The target is an AsnC family transcriptional regulator from Alphaproteobacteria, possibly just one domain of it: MDPTNRRLLELLSENSRQSATALGKTLGLSRTAVQDRIAKLEYSGVIAGYTAVLNVQEEDIEALISVEILGRPCLPVLKSLKGLQGVIKVLSLAGAVDAVVWVKVPSTKALTQLVDKIAEDQRIGAVQSQVILNDL

The starting design is a 64-residue minibinder: SNPDIERMSQDEVRAFGKEVARRLFARYPGDDEILGRAPRLYRRIVSDPARAKATAAELAALLN

Here is the predicted structure of the unmutated complex.
Amino acid sequence: MDPTNRRLLELLSENSRQSATALGKTLGLSRTAVQDRIAKLEYSGVIAGYTAVLNVQEEDIEALISVEILGRPCLPVLKSLKGLQGVIKVLSLAGAVDAVVWVKVPSTKALTQLVDKIAEDQRIGAVQSQVILNDL
Amino acid sequence: SNPDIERMSQDEVRAFGKEVARRLFARYPGDDEILGRAPRLYRRIVSDPARAKATAAELAALLN
């Protein structure tokens, strides 16, 4: 990867709300050159998107749900997990645990219901949930 | 030699049961009875260690 694009991506990952002019001053580039580079990185999919980091959702419970998958191929099972309400991310793993599902739900009751729904899939052999106590 | 189920630790019984269940899914992809029973038996191995060896034997019998 182009060293200038690598540095641009680092700056954007720290603060994607910086102006193209400000990024240009840091990188030694014109505003237009920065805009063109960002557009190409977005079009190529290197920049997959942008998001807001929120501090206002501290009431929800977050958990990691470890899953063993019995049926192959694993991908259809993983996609079905990804589609469930409350699921933020699905990580496919090597080893005894086949996937970890990161969830955010409004209560312990909602967590139990989600775990039970995951366990309804006969392709899933074992499910274990761990509530996240701190995100440092 | 091949150790029988009775010599397995709980971790070994669980790993054995998982492998058997995976083989059942691969061998009988359209058999609703086996594909319903295999996960239930595997989950019982995990949840009831006192009976895990007997349950693993029941699960393994489905391969025959």

The site is mostly strand and loop. It takes in the target's stretch from Glu68 to Arg72, Ala96 and Asp98, and a run from Ala119 to Ala126. The binder faces it with its second and third helices. Below, residues numbered 68 or higher are the target's, and lower numbers are the binder's.

All structures and binding outcomes here are predicted by computer, not measured in a laboratory. Each trial modifies the best design so far, initially the starting design, and is compared with it. Swaps carry forward only when they improve on it.

## Trial 1: A21V

Ala21, in the second helix, rests against the target's Leu70. Which is predicted to bind more strongly, A21V or the starting design?

Result: The starting design, by a wide margin. The variant cannot be placed reliably on the target. Valine's branched side chain probably needs more room than Leu70 leaves.

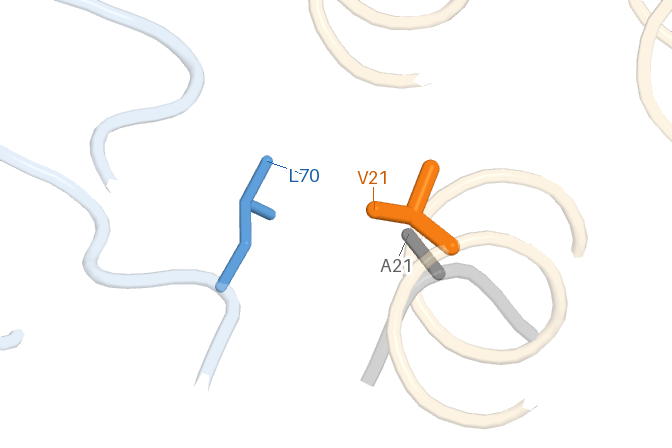
A21V beside the target's Leu70, with the old side chain in gray, the new one in orange and target residues in blue. Throughout, dashed lines are the polar contacts of just the one model drawn; the text goes by what most predictions agree on, which may be fewer bonds.

## Trial 2: S1G and F25W

Ser1 has no lasting target contact, while Phe25, in the second helix, lies against Leu70, Gly71, Gln122 and Arg123. Can S1G with F25W be regarded as beneficial for predicted binding?

Result: No, the pair is detrimental. Gly1 stays uninvolved, and Trp25 keeps three partners but loses Leu70. The larger ring is the likelier cause, though neither swap is tested alone.

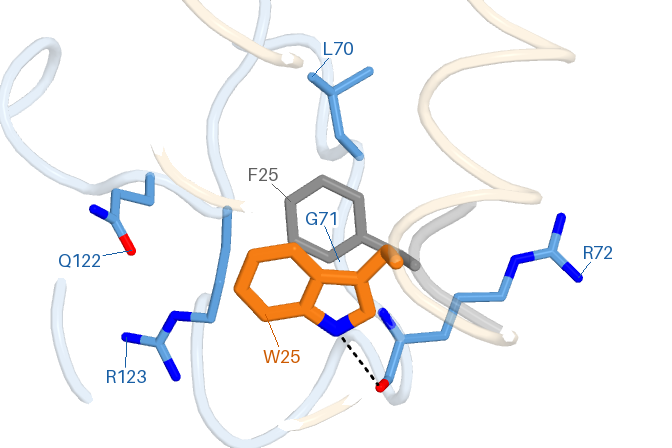
F25W with the target's Leu70, Gly71, Gln122 and Arg123.

## Trial 3: F25L

Phe25 spans two target loops, at Leu70–Gly71 and Gln122–Arg123. Were the binder to carry F25L, how would it be expected to fare?

Result: Likely worse. Leu25 reaches only Leu70, which Pro39 now also touches. Leucine is hydrophobic but seems too small to bridge the loops.

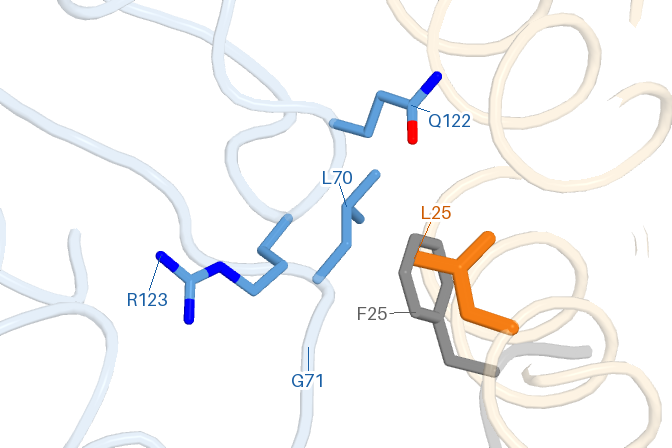
F25L with the target's Leu70, Gly71, Gln122 and Arg123.

## Trial 4: P39L and Y42L

In the third helix, Pro39 touches Gln122, and Tyr42 hydrogen-bonds to Glu68 while lying against it, Leu70 and Gly125. Which should bind more strongly, P39L with Y42L or the best design so far?

Result: The best design so far is predicted to be much stronger, and the variant finds no dependable position. Leu42 cannot make tyrosine's hydrogen bond, and Leu39 adds bulk; either could be responsible.

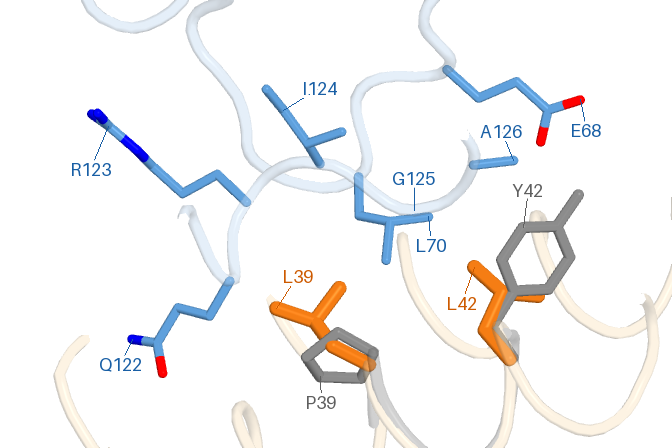
P39L and Y42L, overlaid on the earlier design's pose, near the target's Glu68, Leu70, Gln122 and Gly125.

## Trial 5: F25Q and R43L

Phe25 bridges the two loops, and Arg43, in the third helix, hydrogen-bonds to the backbone of Ala119, Asp121, Ile124 and Gly125. Do F25Q and R43L together help predicted binding?

Result: No, they are highly detrimental, leaving the binding mode uncertain. An aromatic surface and a hydrogen-bond donor disappear together, so the cost cannot be divided between them.

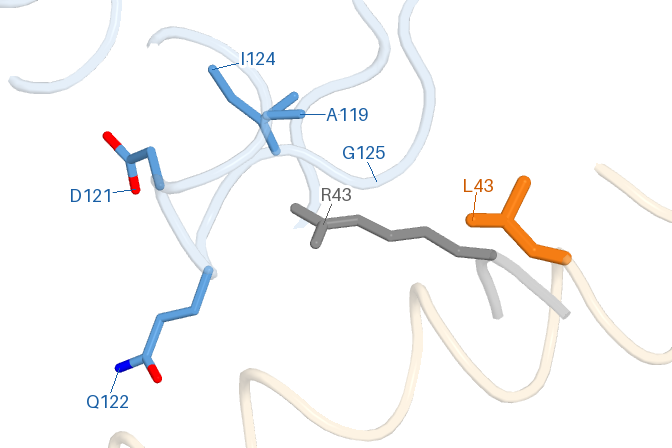
R43L, overlaid on the earlier design's pose, with the target's Ala119, Asp121, Ile124 and Gly125.

## Trial 6: R22Q

Arg22, in the second helix, hydrogen-bonds to the Ile69 backbone, touches Leu70 and forms a salt bridge with Asp98. It also sits near the positive Arg72. How would a binder with R22Q be expected to fare?

Result: Likely better, and R22Q is carried forward. Gln22 keeps the Ile69 bond and the Leu70 contact. Relief from repulsion by Arg72 apparently outweighs the lost salt bridge.

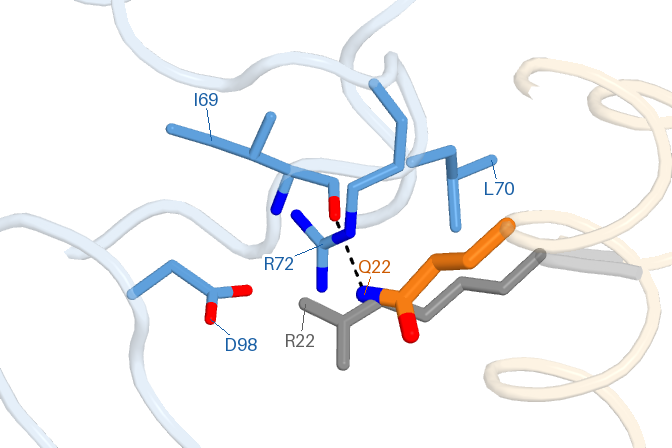
R22Q with the target's Ile69, Leu70, Arg72 and Asp98.

## Trial 7: F25Y

F25Y adds a hydroxyl to the ring that contacts Leu70, Gly71, Gln122 and Arg123. Which is predicted to bind more strongly, this variant or the best design so far?

Result: The best design so far. Tyr25 keeps all four partners and adds a hydrogen bond to the Gln122 backbone, so the contacts do not explain the loss. Perhaps taking the hydroxyl out of water costs more than the bond repays.

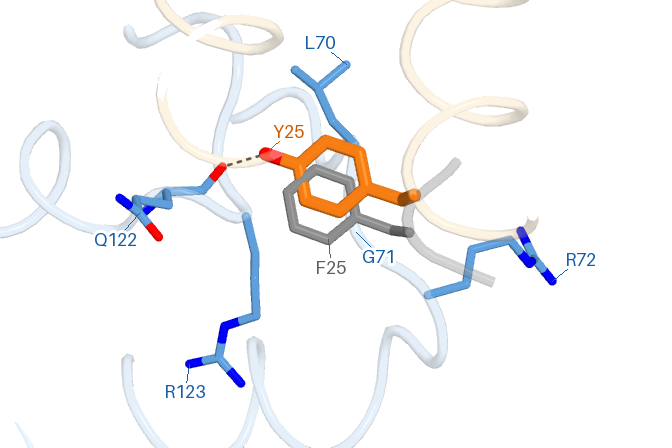
F25Y with the target's Leu70, Gly71, Gln122 and Arg123.

## Trial 8: R43I

In the current design, Arg43 hydrogen-bonds to the backbone of Ala119, Asp121 and Ile124. Can R43I be counted as beneficial in the prediction?

Result: No, it is detrimental. Ile43 merely leans on Gly125. Backbone carbonyls suit arginine's hydrogen-bond donors, which a hydrocarbon side chain presumably cannot replace.

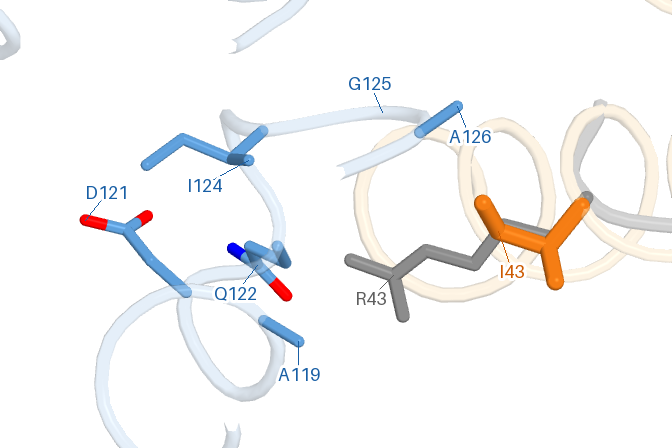
R43I with the target's Ala119, Asp121, Ile124 and Gly125.

## Trial 9: F25L and P39L

Phe25 covers both loops, and Pro39 shares its partner Gln122. With both F25L and P39L, how would the binder be expected to fare?

Result: Likely far worse, with no trustworthy placement on the target. F25L alone costs less in the starting design, which suggests that Leu39 adds to the damage.

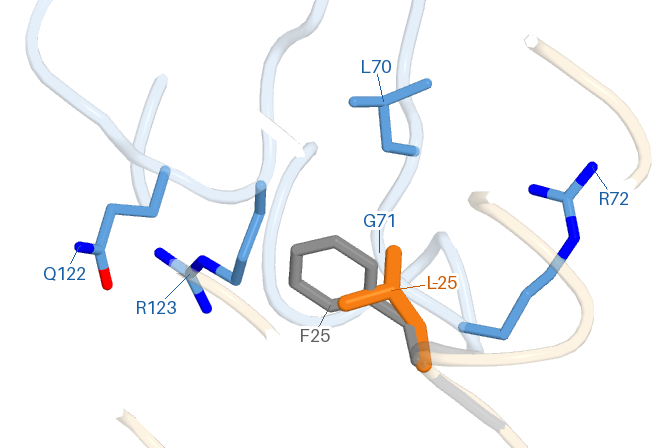
F25L, overlaid on the earlier design's pose, with the target's Leu70, Gly71, Gln122 and Arg123.

## Trial 10: Q22Y

Gln22 hydrogen-bonds to the Ile69 backbone and touches Leu70. Ranked against the best design so far, is Q22Y predicted to bind more or less strongly?

Result: Much less strongly, and its position on the target is unresolved. Arginine and glutamine can both bend toward Ile69, whereas a rigid ring probably cannot. Removing the positive charge is evidently not enough.

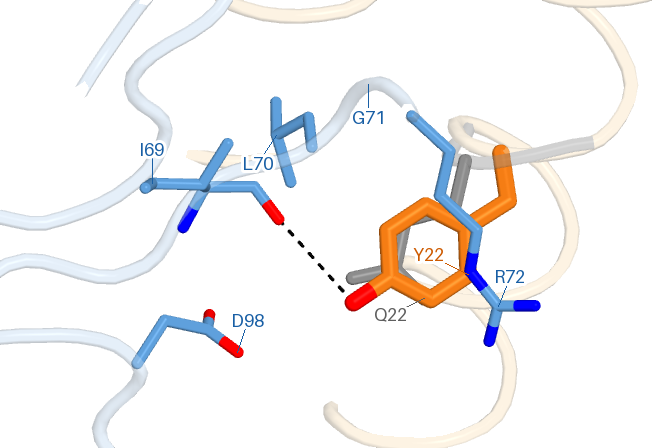
Q22Y with the target's Ile69, Leu70, Arg72 and Asp98.

## Trial 11: A21M

Ala21 meets Leu70 with a lone methyl group. Is A21M, which supplies a long, flexible side chain, beneficial for predicted binding?

Result: No, it is highly detrimental, and no convincing complex emerges. With both valine and methionine faring badly, the limit appears to be space rather than branching.

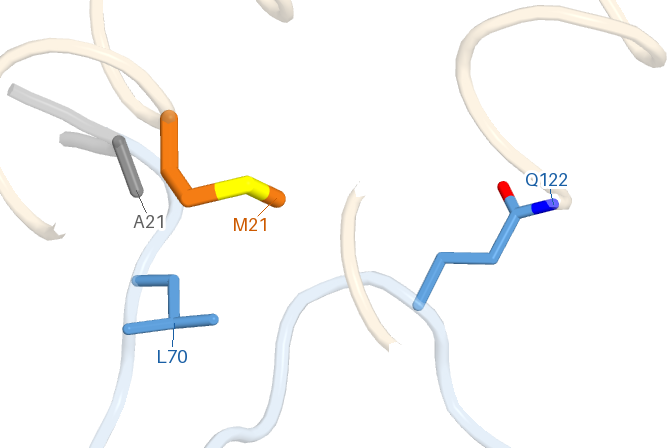
A21M with the target's Leu70 and Gln122.

## Trial 12: K18N

Lys18, in the second helix, lies along Glu68, hydrogen-bonds to the Ala96 backbone and forms a salt bridge with Asp98. What would K18N be expected to do?

Result: It would likely bind far worse, and the variant has no well-defined fit. Short, neutral asparagine probably lacks both the reach and the charge for this acidic patch.

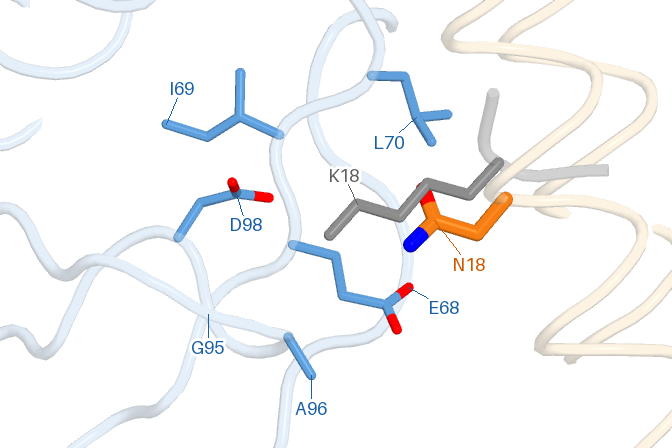
K18N with the target's Glu68, Ala96 and Asp98.

## Trial 13: F25W and Y42G

Phe25 and Tyr42 both touch Leu70, and Tyr42 also engages Glu68 and Gly125. Which is predicted to bind more strongly, F25W with Y42G or the best design so far?

Result: The best design so far, by a long way, and the variant cannot be positioned with confidence. Glycine removes a whole ring and may loosen the helix, but Trp25 could share the blame.

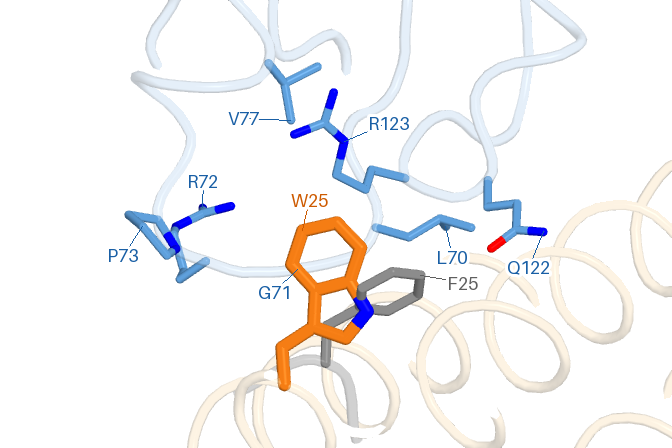
F25W with the target's Leu70, Gly71, Gln122 and Arg123.

## Trial 14: P39I

Pro39 sets its compact ring against Gln122. Can P39I be regarded as beneficial for predicted engagement of the target?

Result: No, it is highly detrimental, and the placement becomes unreliable. Isoleucine may be too bulky here, in keeping with both variants that carry Leu39.

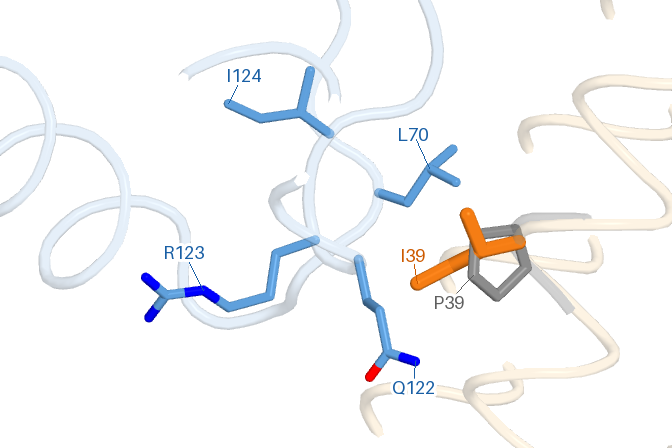
P39I, overlaid on the earlier design's pose, with the target's Leu70, Gln122, Arg123 and Ile124.

## Trial 15: A21V and Q22E

Ala21 and Gln22 both touch Leu70, and Gln22 also bonds to the Ile69 backbone. Were the binder to carry A21V and Q22E, what would be expected?

Result: Likely far worse binding, with no settled arrangement. Glutamate lacks glutamine's donor group and could repel Asp98. However, A21V alone causes a large loss, so this says little about Q22E.

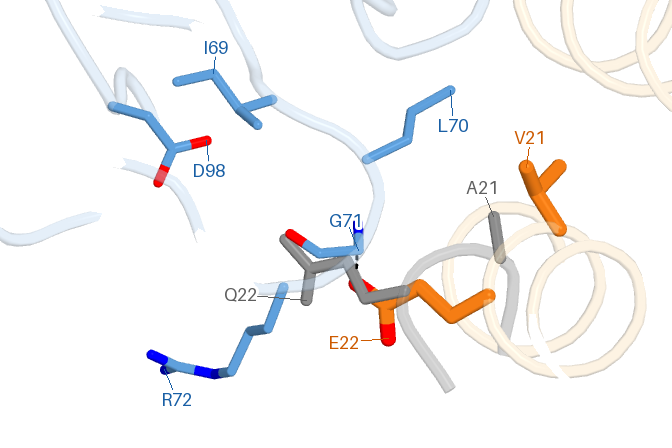
A21V and Q22E with the target's Ile69, Leu70, Arg72 and Asp98.

## Trial 16: A26E and R51N

Neither Ala26, in the second helix, nor Arg51, in a loop, is in steady contact with the target. Which is predicted to bind more strongly, A26E with R51N or the best design so far?

Result: The variant appears stronger, and both swaps are carried forward. Glu26 reaches Arg72, while Asn51 stays out of contact. An acid beside that positive residue is the plausible reason, although neither swap is isolated.

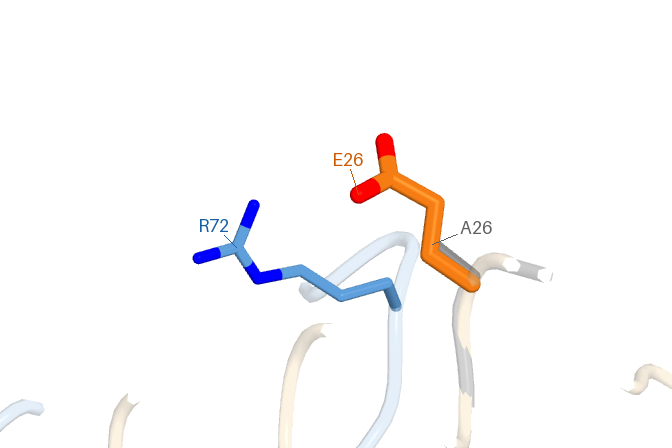
A26E beside the target's Arg72.

## Trial 17: L35F

Leu35, in the third helix, only grazes Gln122. Does L35F benefit predicted binding?

Result: No, it is detrimental. Phe35 makes the same marginal contact, so the interface offers no clear explanation. The ring may sit less comfortably within the binder itself.

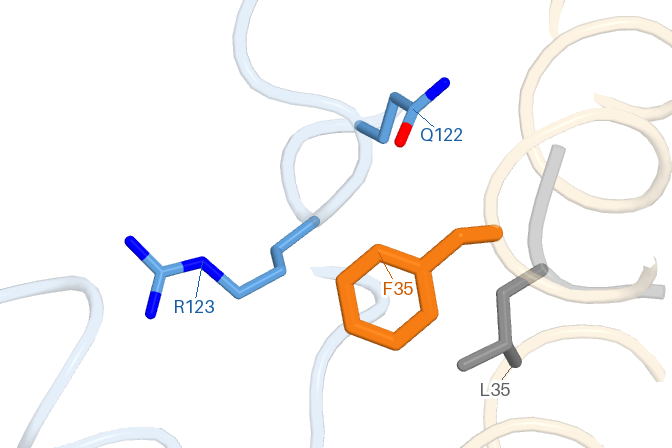
L35F near the target's Gln122 and Arg123.

## Trial 18: R43E

R43E reverses the charge of the side chain that bonds to the backbone of Ala119, Asp121 and Ile124. How would this binder be expected to fare?

Result: Likely far worse. Glu43 just brushes Gly125, and a new contact between Pro39 and Leu70 does not compensate. Like isoleucine, glutamate cannot donate these bonds, and its negative charge probably repels the carbonyl oxygens too.

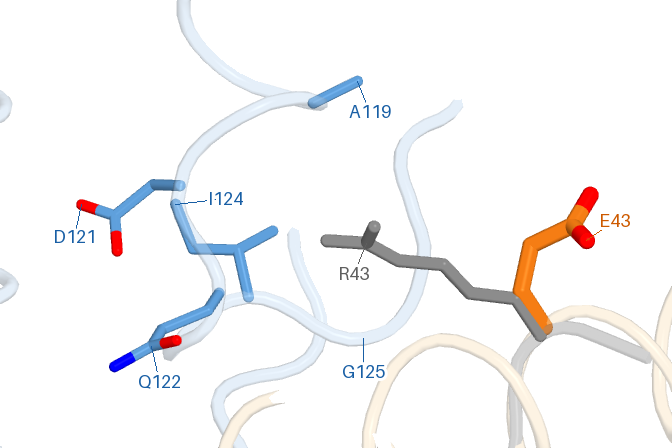
R43E with the target's Ala119, Asp121, Ile124 and Gly125.

## Trial 19: P39T

P39T puts a small polar side chain where Pro39 touches Gln122. Which is predicted to bind more strongly, this variant or the best design so far?

Result: The variant appears stronger, and P39T is kept. Thr39 touches Leu70 and Gln122 and hydrogen-bonds to the Gln122 backbone. The backbone of Gly36 also bonds to Gln122, and Arg43 settles against Gly125. Threonine is branched like isoleucine, so its smaller size and hydroxyl probably make the difference.

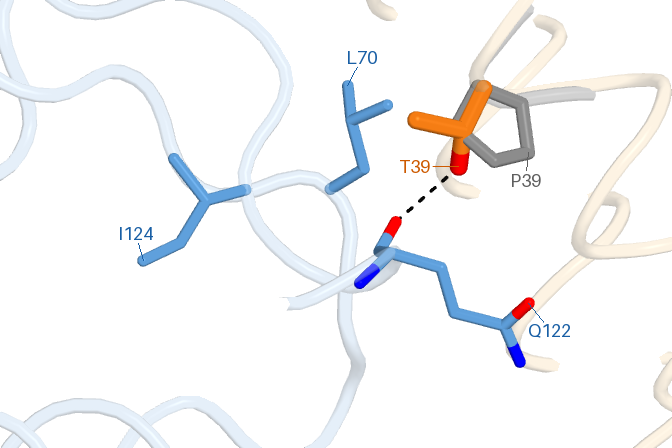
P39T with the target's Leu70, Gln122 and Ile124.

## What this target wants

The best design overall carries R22Q, A26E, P39T and R51N: SNPDIERMSQDEVRAFGKEVAQRLFERYPGDDEILGRATRLYRRIVSDPANAKATAAELAALLN

It is predicted to bind far better than the starting design, through a confidently modelled interface. In this complex, Glu26 forms a salt bridge with Arg72, and Gln22 also hydrogen-bonds to Arg72.

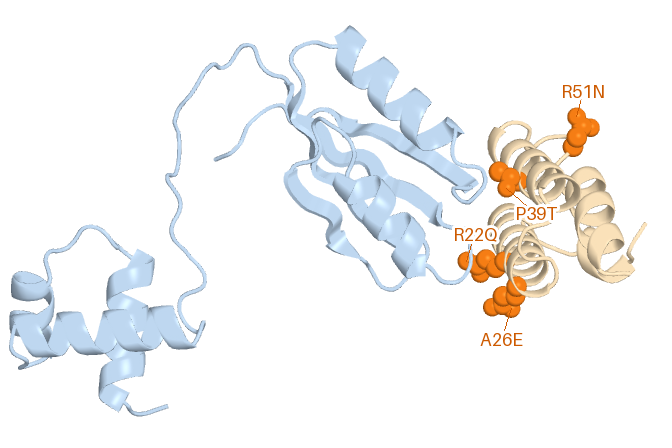
The final complex, with the target pale blue, the binder pale orange and the side chains that differ from the start as orange spheres.

The predictions favor a snug fit around the target's Leu70, with alanine at binder position 21 and phenylalanine at 25 bridging to Gln122 and Arg123. Tyr42 completes this cover and bonds to Glu68, though it is never swapped alone.

Around that center, they favor charges matched to their surroundings. Lys18 serves Asp98 and Ala96, and Arg43 serves the backbone of Ala119, Asp121 and Ile124. The untested Arg14 pairs with Glu68. Near Arg72, the preference is for a neutral, flexible donor at 22 and probably an acid at 26. Position 39 does best with a small side chain that can bond to the Gln122 backbone.

The predictions argue against extra bulk at 21, 35 or 39, a ring or positive charge at 22, the tested replacements for Phe25, and giving up the long, positive side chains at 18 and 43.